Designing a nanobody against a thioredoxin-like protein

The target was a thioredoxin-like fold domain-containing protein from unclassified Chloroflexota.

Target sequence: MEIKILCYRTPVCYSVWRVVQQAINQLSPQFPDADITINMIKDSTEIAKYTHNLLLPSLVINEKLICSGHIPSNEEVVAWLQVALATSGYQPVAMNG

Starting nanobody, numbered sequentially along the chain: QVQLVESGGGLVQAGGSLRLSCAASRSISSIIRMGWYRQAPGKQRELVADIKSDGSTNYADSVKGRFTIARDNAKNTAYLQMNSLKPEDTAVYYCNAQLGIDPDFALWGQGTQVTVSS

Structure prediction before any mutation:
């Protein structure tokens, strides 16, 4: 599973990265076998492939645009990753024990 | 983990009413769109109604004036009031909750059968 962070300004890029990394850390016990890669994309030509309106920052998961124009909350990213992991065929393990 | 809990289906005579509910199993800070699709045997799945977080609604032409969708954002719950039911409304009704800009980032319900007898 690949996560792309689309952003121009470095402080904004790292703000999104921190939220995404925190969400991965929260989910890793439920999905111990998930292979997750995070890439920051700052090149305007590459960004334009995913968003025509250039509303940044944006988050792309498995080549699909998820949010645009704001830094997502931890709660939002956790929910999106749960859906994306299930869609990619990963099954959650029981954690609430 | 996050699931849609559906209720309210069943068997009803033509002209009758049913109310469907759909709730997310946990709080999510934003759900872009909630709605129902239906699928009758041998037919493609079709949109019935949806409602966005801003309250804007969309209805299939076949249900306009008979069905009403509403949303309680605090509970992450949608309701579909189905009035003046017809035999052609018979289908499995699937709740859908869109979580991200791409519609593939959505939760789907298990489906509930609605059967309208003549």
């Amino acid at each position: 599973m690949e996560i792309k962070i689309l952003c121009y300004r470095t402080p904004v890029c790292y703000s999104v990265w921190r939220v995404v990394q925190q969400a991965i850390n929260q989910l890793s016990p439920q999905f111990p076998d998930a292979d997750i890669t995070i890439n920051m994309i700052k090149d305007s030509t590459e960004i334009a492939k995913y968003t025509h309106n250039l509303l940044l920052p944006s988050l792309v998961i498995n080549e699909k645009l998820i949010c645009s124009g704001h830094i997502p909350s931890n709660e939002e990213v956790v929910a999106w990753l749960q859906v994306a992991l299930a869609t990619s065929g990963y099954q959650p393990v029981a954690m609430n024990g | 983990q996050v699931q849609l809990v559906e209720s309210g289906g069943g068997l009803v005579q033509a002209g009758g009413s049913l109310r469907l509910s759909c709730a997310a199993s946990r709080s999510i800070s934003s759900i872009i769109r909630m709605g129902w699709y239906r699928q009758a045997p041998g037919k493609q799945r079709e949109l019935v109604a949806d409602i966005k977080s801003d309250g804007s609604t969309n209805y299939a032409d076949s249900v306009k004036g008979r069905f009403t969708i509403a949303r309680d954002n605090a509970k992450n719950t949608a309701y579909l009031q189905m009035n003046s039911l017809k035999p052609e409304d018979t289908a499995v009704y699937y709740c859908n909750a869109q979580l991200g800009i791409d519609p593939d980032f959505a939760l789907w319900g298990q489906g509930t059968q609605v059967t309208v007898s003549s």

All structures and outcomes here were computed rather than measured, so every effect on binding is a prediction.

Round 1 changed D to Q at position 102, in the nanobody's CDR3 loop. The variant was far less likely to bind, by the model. D102 had rested against target K64 and shared a backbone hydrogen bond with target L65, whereas the mutant could not be placed reliably. Glutamine keeps the same backbone groups, so the likelier cause was the loss of a negative charge beside the lysine.

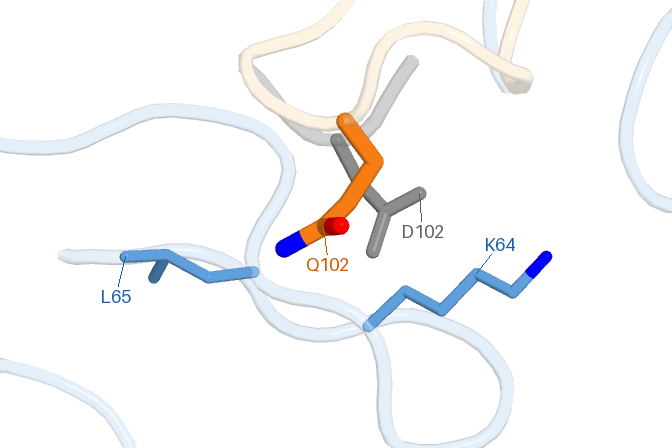
D to Q at position 102 near target K64 and L65, with the old side chain gray, the new one orange and target residues blue. In every panel, a dashed line is a polar contact in that particular model; the discussion ignores those that don't recur across predictions.

Round 2 changed S to I at position 29, in CDR1, and was predicted to stabilize the complex. Serine had only grazed target S73, E75 and E76, while isoleucine packed against the helical E75 and E76, probably using the nonpolar stems of these glutamates. Elsewhere, binder V2 met target V83, binder I101 gained a backbone hydrogen bond to target L65, and binder I28 left target A79. This design became the baseline.

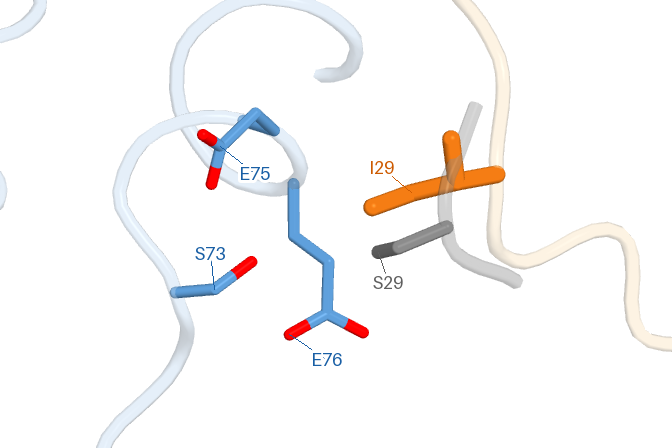
S to I at position 29, with target S73, E75 and E76.

In round 3, L to N at position 99 in CDR3 was predicted to be very harmful. Leucine had touched target V83 while its backbone hydrogen-bonded to target W80. With asparagine, no dependable binding arrangement emerged, suggesting that a polar amide suited this hydrophobic helix face poorly.

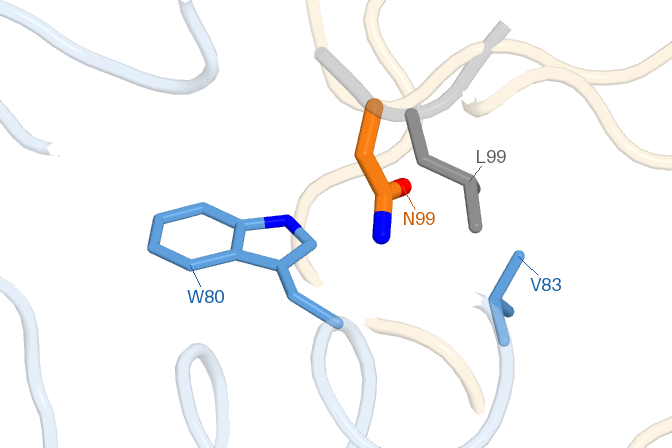
L to N at position 99, overlaid on the earlier pose beside target W80 and V83.

Round 4 combined I to R at position 28 and I to V at position 29 in CDR1 with I to V at position 101 and L to M at position 107 in CDR3. It greatly underperformed in silico, and its placement was uncertain. Binder I28 had lacked a steady contact, but I29 had covered the two target glutamates, I101 the target strand from L65 to S68, and L107 target V83. Shortening two isoleucines may have thinned the packing, though no mutation was isolated.

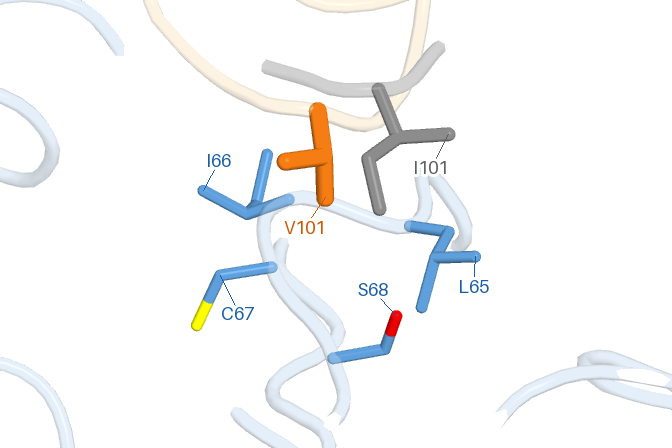
I to V at position 101, overlaid on the earlier pose beside target L65 to S68.

Round 5 introduced S to N at position 30, G to N at position 100, F to L at position 105 and L to F at position 107. The result was expected to be a much weaker binder and had no convincing fit. In the baseline, binder S30 had hydrogen-bonded to target E76, G100 had skimmed the target strand, and L107 had met target V83. Binder F105 had bridged strand and helix through target K64, I66, W80, V83 and A84. Losing that broad ring was one plausible cause among four.

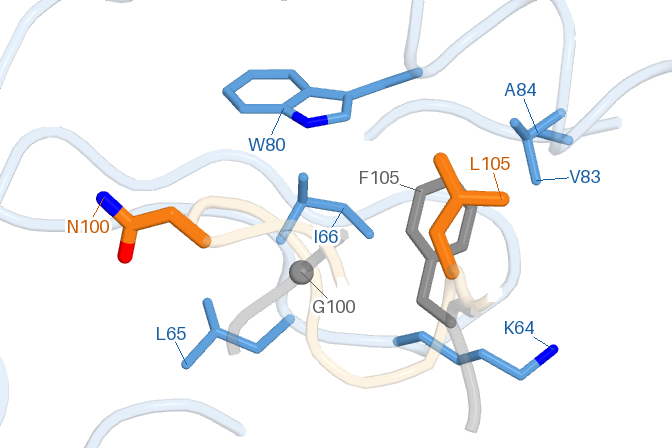
F to L at position 105 and G to N at position 100, overlaid on the earlier pose near target K64, I66, W80 and V83.

Round 6 brought S to D at position 27, L to V at position 99, I to L at position 101 and D to T at position 104. Together they outperformed the baseline in silico, and all four were carried forward. In CDR1, position 27 still only brushed target A79 and Q82. In CDR3, V99 kept leucine's contacts, and L101 kept both backbone hydrogen bonds and the packing along target L65 to C67, losing target S68. Where D104 had simply leaned on target K64, T104 hydrogen-bonded to it through both backbone and side chain. Those bonds may explain the gain, but threonine was not tested alone.

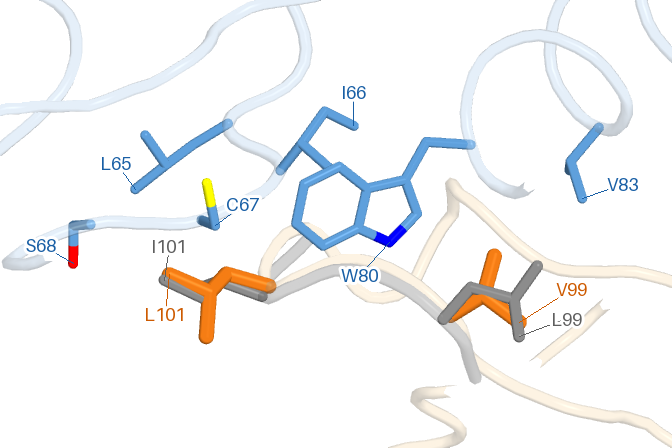
I to L at position 101 and L to V at position 99, with target L65 to S68, W80 and V83.

Round 7 tried S to E at position 30, T to S at position 104, F to N at position 105 and L to R at position 107. The set was predicted to destabilize the complex severely, leaving no trustworthy pose. Binder S30 by then barely reached target E76, but a glutamate there might have been repelled by it. The set also altered T104, the partner of target K64, and replaced two hydrophobic neighbors of target V83 with polar ones. Any of these could have contributed.

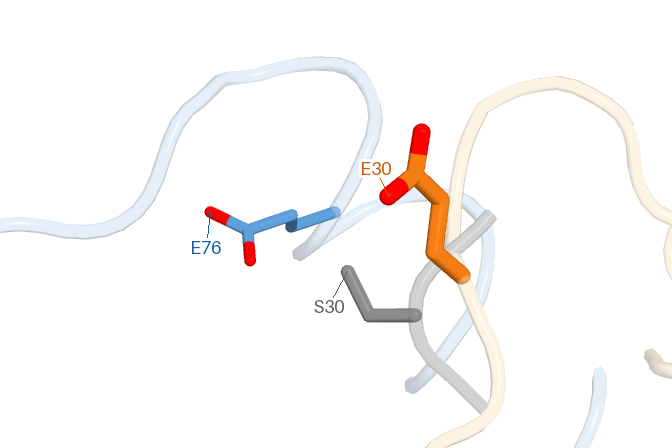
S to E at position 30, overlaid on the earlier pose beside target E76.

Round 8 changed L to F at position 101, which made binding far less likely, by the model. Leucine had lain along target L65 to C67, its backbone paired with target L65 and I66. The mutant found no secure placement, perhaps because the larger, rigid ring hindered the close approach that backbone pairing requires.

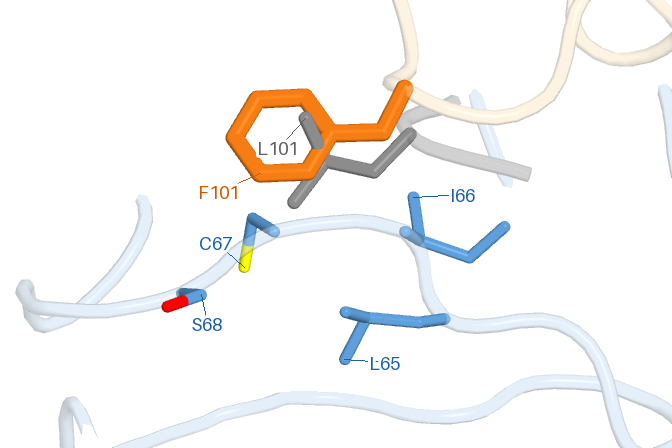
L to F at position 101, with target L65 to S68.

Round 9 combined S to K at position 30, G to L at position 100, L to W at position 101 and L to I at position 107. These were predicted to be highly harmful, and the new contacts could not be established. Binder S30 and G100 had made only glancing contact, while L101 had held the target strand and L107 the helix. Extra bulk at positions 100 and 101 may have crowded the strand, consistent with round 8.

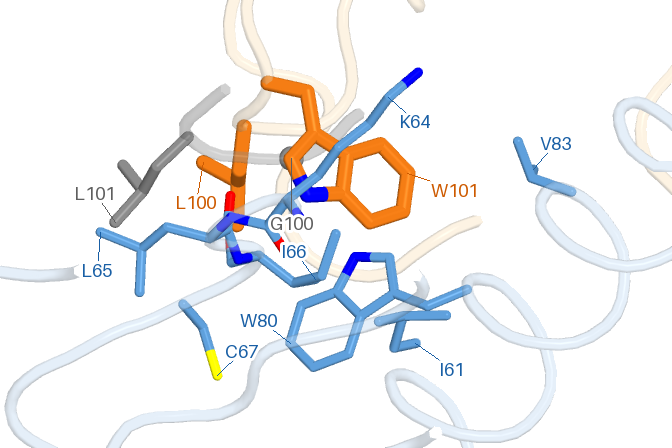
L to W at position 101 and G to L at position 100, overlaid on the earlier pose near target K64 to C67 and W80.

Round 10 made D to S at position 27, I to V at position 29, V to L at position 99 and L to S at position 101. A much weaker binder was expected, with no well-defined complex. S27 and L99 had both been present in earlier baselines. Suspicion therefore fell on the smaller side chains at 29 and 101, especially serine, which offers little to the hydrophobic target L65 and I66.

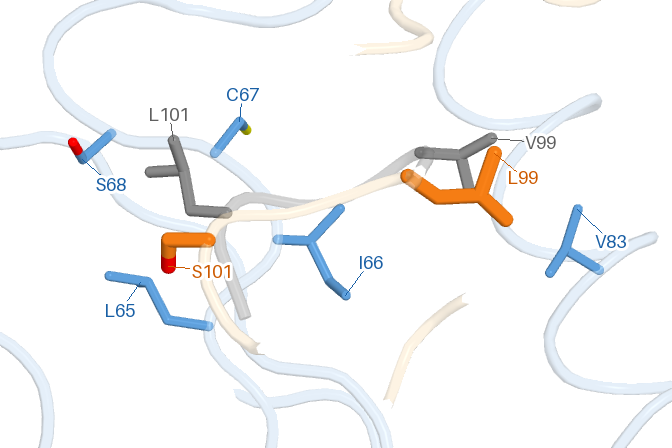
L to S at position 101 and V to L at position 99, overlaid on the earlier pose near target L65 to S68 and V83.

In round 11, D to Y at position 27 was predicted to be harmless but no help. Aspartate had hardly reached target A79 and Q82, whereas tyrosine settled against Q82. An extra contact at this apparent edge of the site seemed to matter little, and D27 stayed.

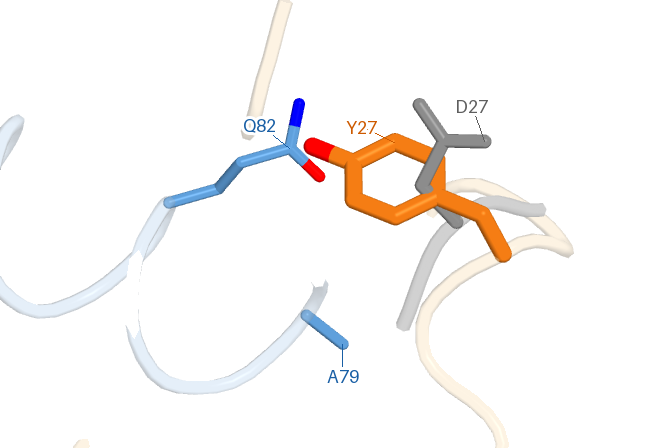
D to Y at position 27, with target A79 and Q82.

Round 12 changed I to F at position 29 and roughly matched the baseline in silico. Isoleucine had packed against target E75 and E76, and phenylalanine against E75 alone. Either sizeable nonpolar side chain apparently served here, and I29 was retained.

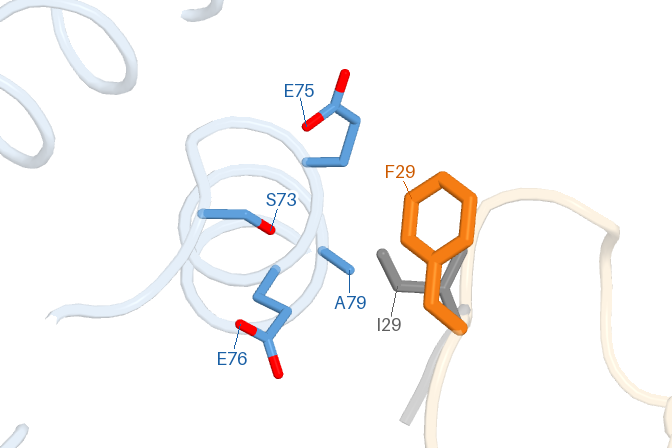
I to F at position 29, with target S73, E75, E76 and A79.

Round 13 introduced I to A at position 29, V to I at position 99, D to G at position 102 and T to W at position 104. The variant underperformed by a wide margin in silico and could not be positioned with confidence. Binder I29 and V99 had contacted helical target residues, while D102 and T104 had both engaged target K64. Removing the charge and the hydroxyl beside that lysine was a plausible cause, though the four effects were not separable.

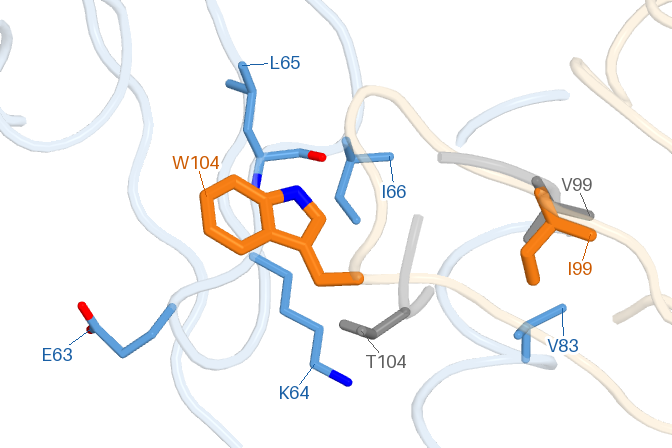
T to W at position 104 and V to I at position 99, overlaid on the earlier pose near target E63 to I66 and V83.

Round 14 changed A to S at position 106, in CDR3, and was predicted to destabilize the complex greatly. Alanine had just grazed target T87, and serine just grazed target V83. Elsewhere, binder V2 and V99 lost their packing with target V83, and binder I29 lost target E76. Binder V99 gained packing with target W80, and F105 with target I61. The added hydroxyl may thus have acted indirectly, by shifting how the nanobody sat.

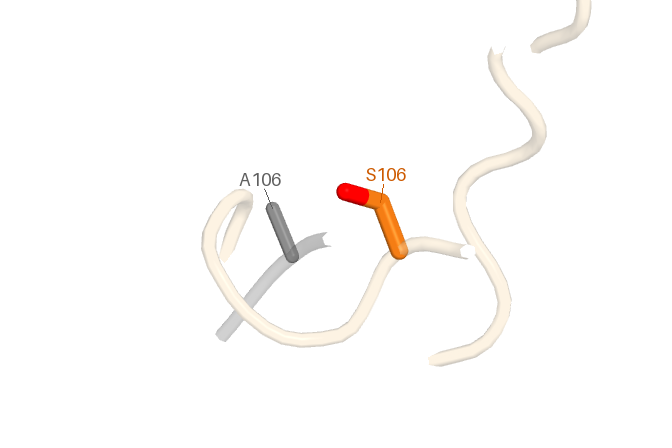
A to S at position 106, with no target residue near enough to be drawn.

Round 15 changed A to G at position 106. This mutation was predicted to be helpful and entered the baseline. Alanine had made slight contact with target T87, and glycine did so with target V83 and T87, so contacts did not explain the gain. Taken with the serine result, it suggested that the loop preferred minimal bulk or more backbone freedom here.

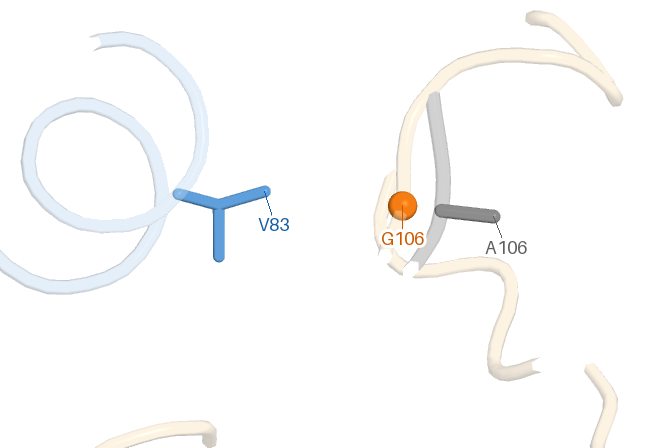
A to G at position 106, with target V83.

In round 16, D to S at position 102 gave what was expected to be a far weaker binder. Aspartate had still lain against target K64 and paired its backbone with target L65, while the serine variant had no reliable pose. As in round 1, a neutral polar residue did not substitute, again pointing to the negative charge.

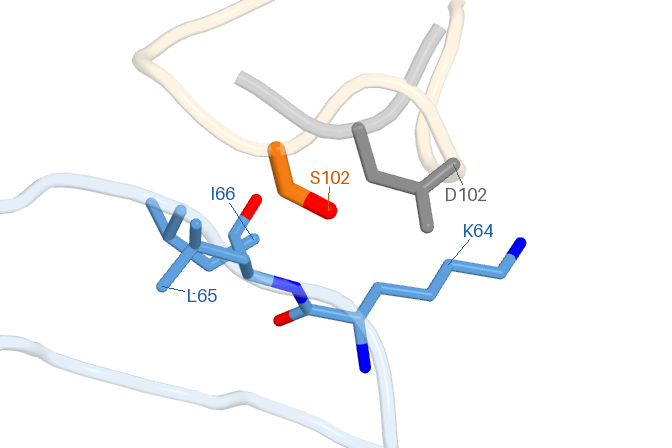
D to S at position 102, overlaid on the earlier pose beside target K64, L65 and I66.

The best design overall came from round 15. By the model, it was far more likely to bind than the start, and its interface was predicted with confidence. It carried D27, I29, V99, L101, T104 and G106 in place of the original residues.

Final sequence: QVQLVESGGGLVQAGGSLRLSCAASRDIISIIRMGWYRQAPGKQRELVADIKSDGSTNYADSVKGRFTIARDNAKNTAYLQMNSLKPEDTAVYYCNAQVGLDPTFGLWGQGTQVTVSS

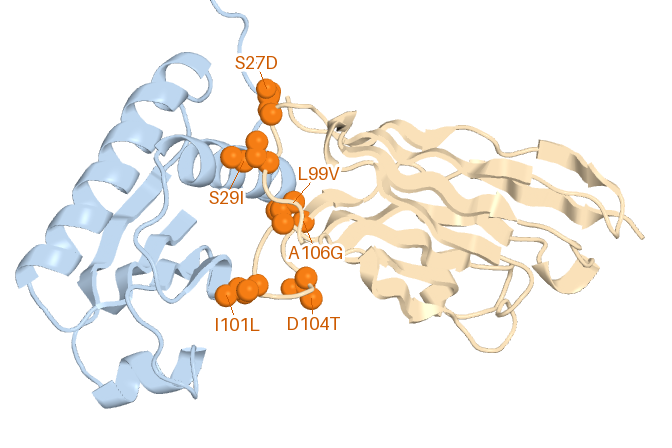
The whole final complex, with the target pale blue, the binder pale orange and side chains that differ from the start as orange spheres.

The predictions favored a binder whose CDR3 spanned the target's K64 to C67 strand and the helix bearing W80 and V83. Along the strand, they favored a medium aliphatic residue such as leucine at binder position 101, aspartate at 102, and backbone hydrogen bonds from both. Threonine at 104 supplied hydrogen bonds to target K64. Against the helix, they favored valine or leucine at binder position 99, with phenylalanine at 105 and leucine at 107, although 104, 105 and 107 were varied only in combinations. Glycine was preferred at 106. In CDR1, position 29 did best with a sizeable nonpolar side chain, while 27 was tolerant. Framework Q1 added contact with target P92, and V2 with target Q82 and V83.

The clearest things to avoid, by these predictions, were a neutral replacement for the binder's D102, a polar amide at 99, an aromatic ring at 101 and serine at 106.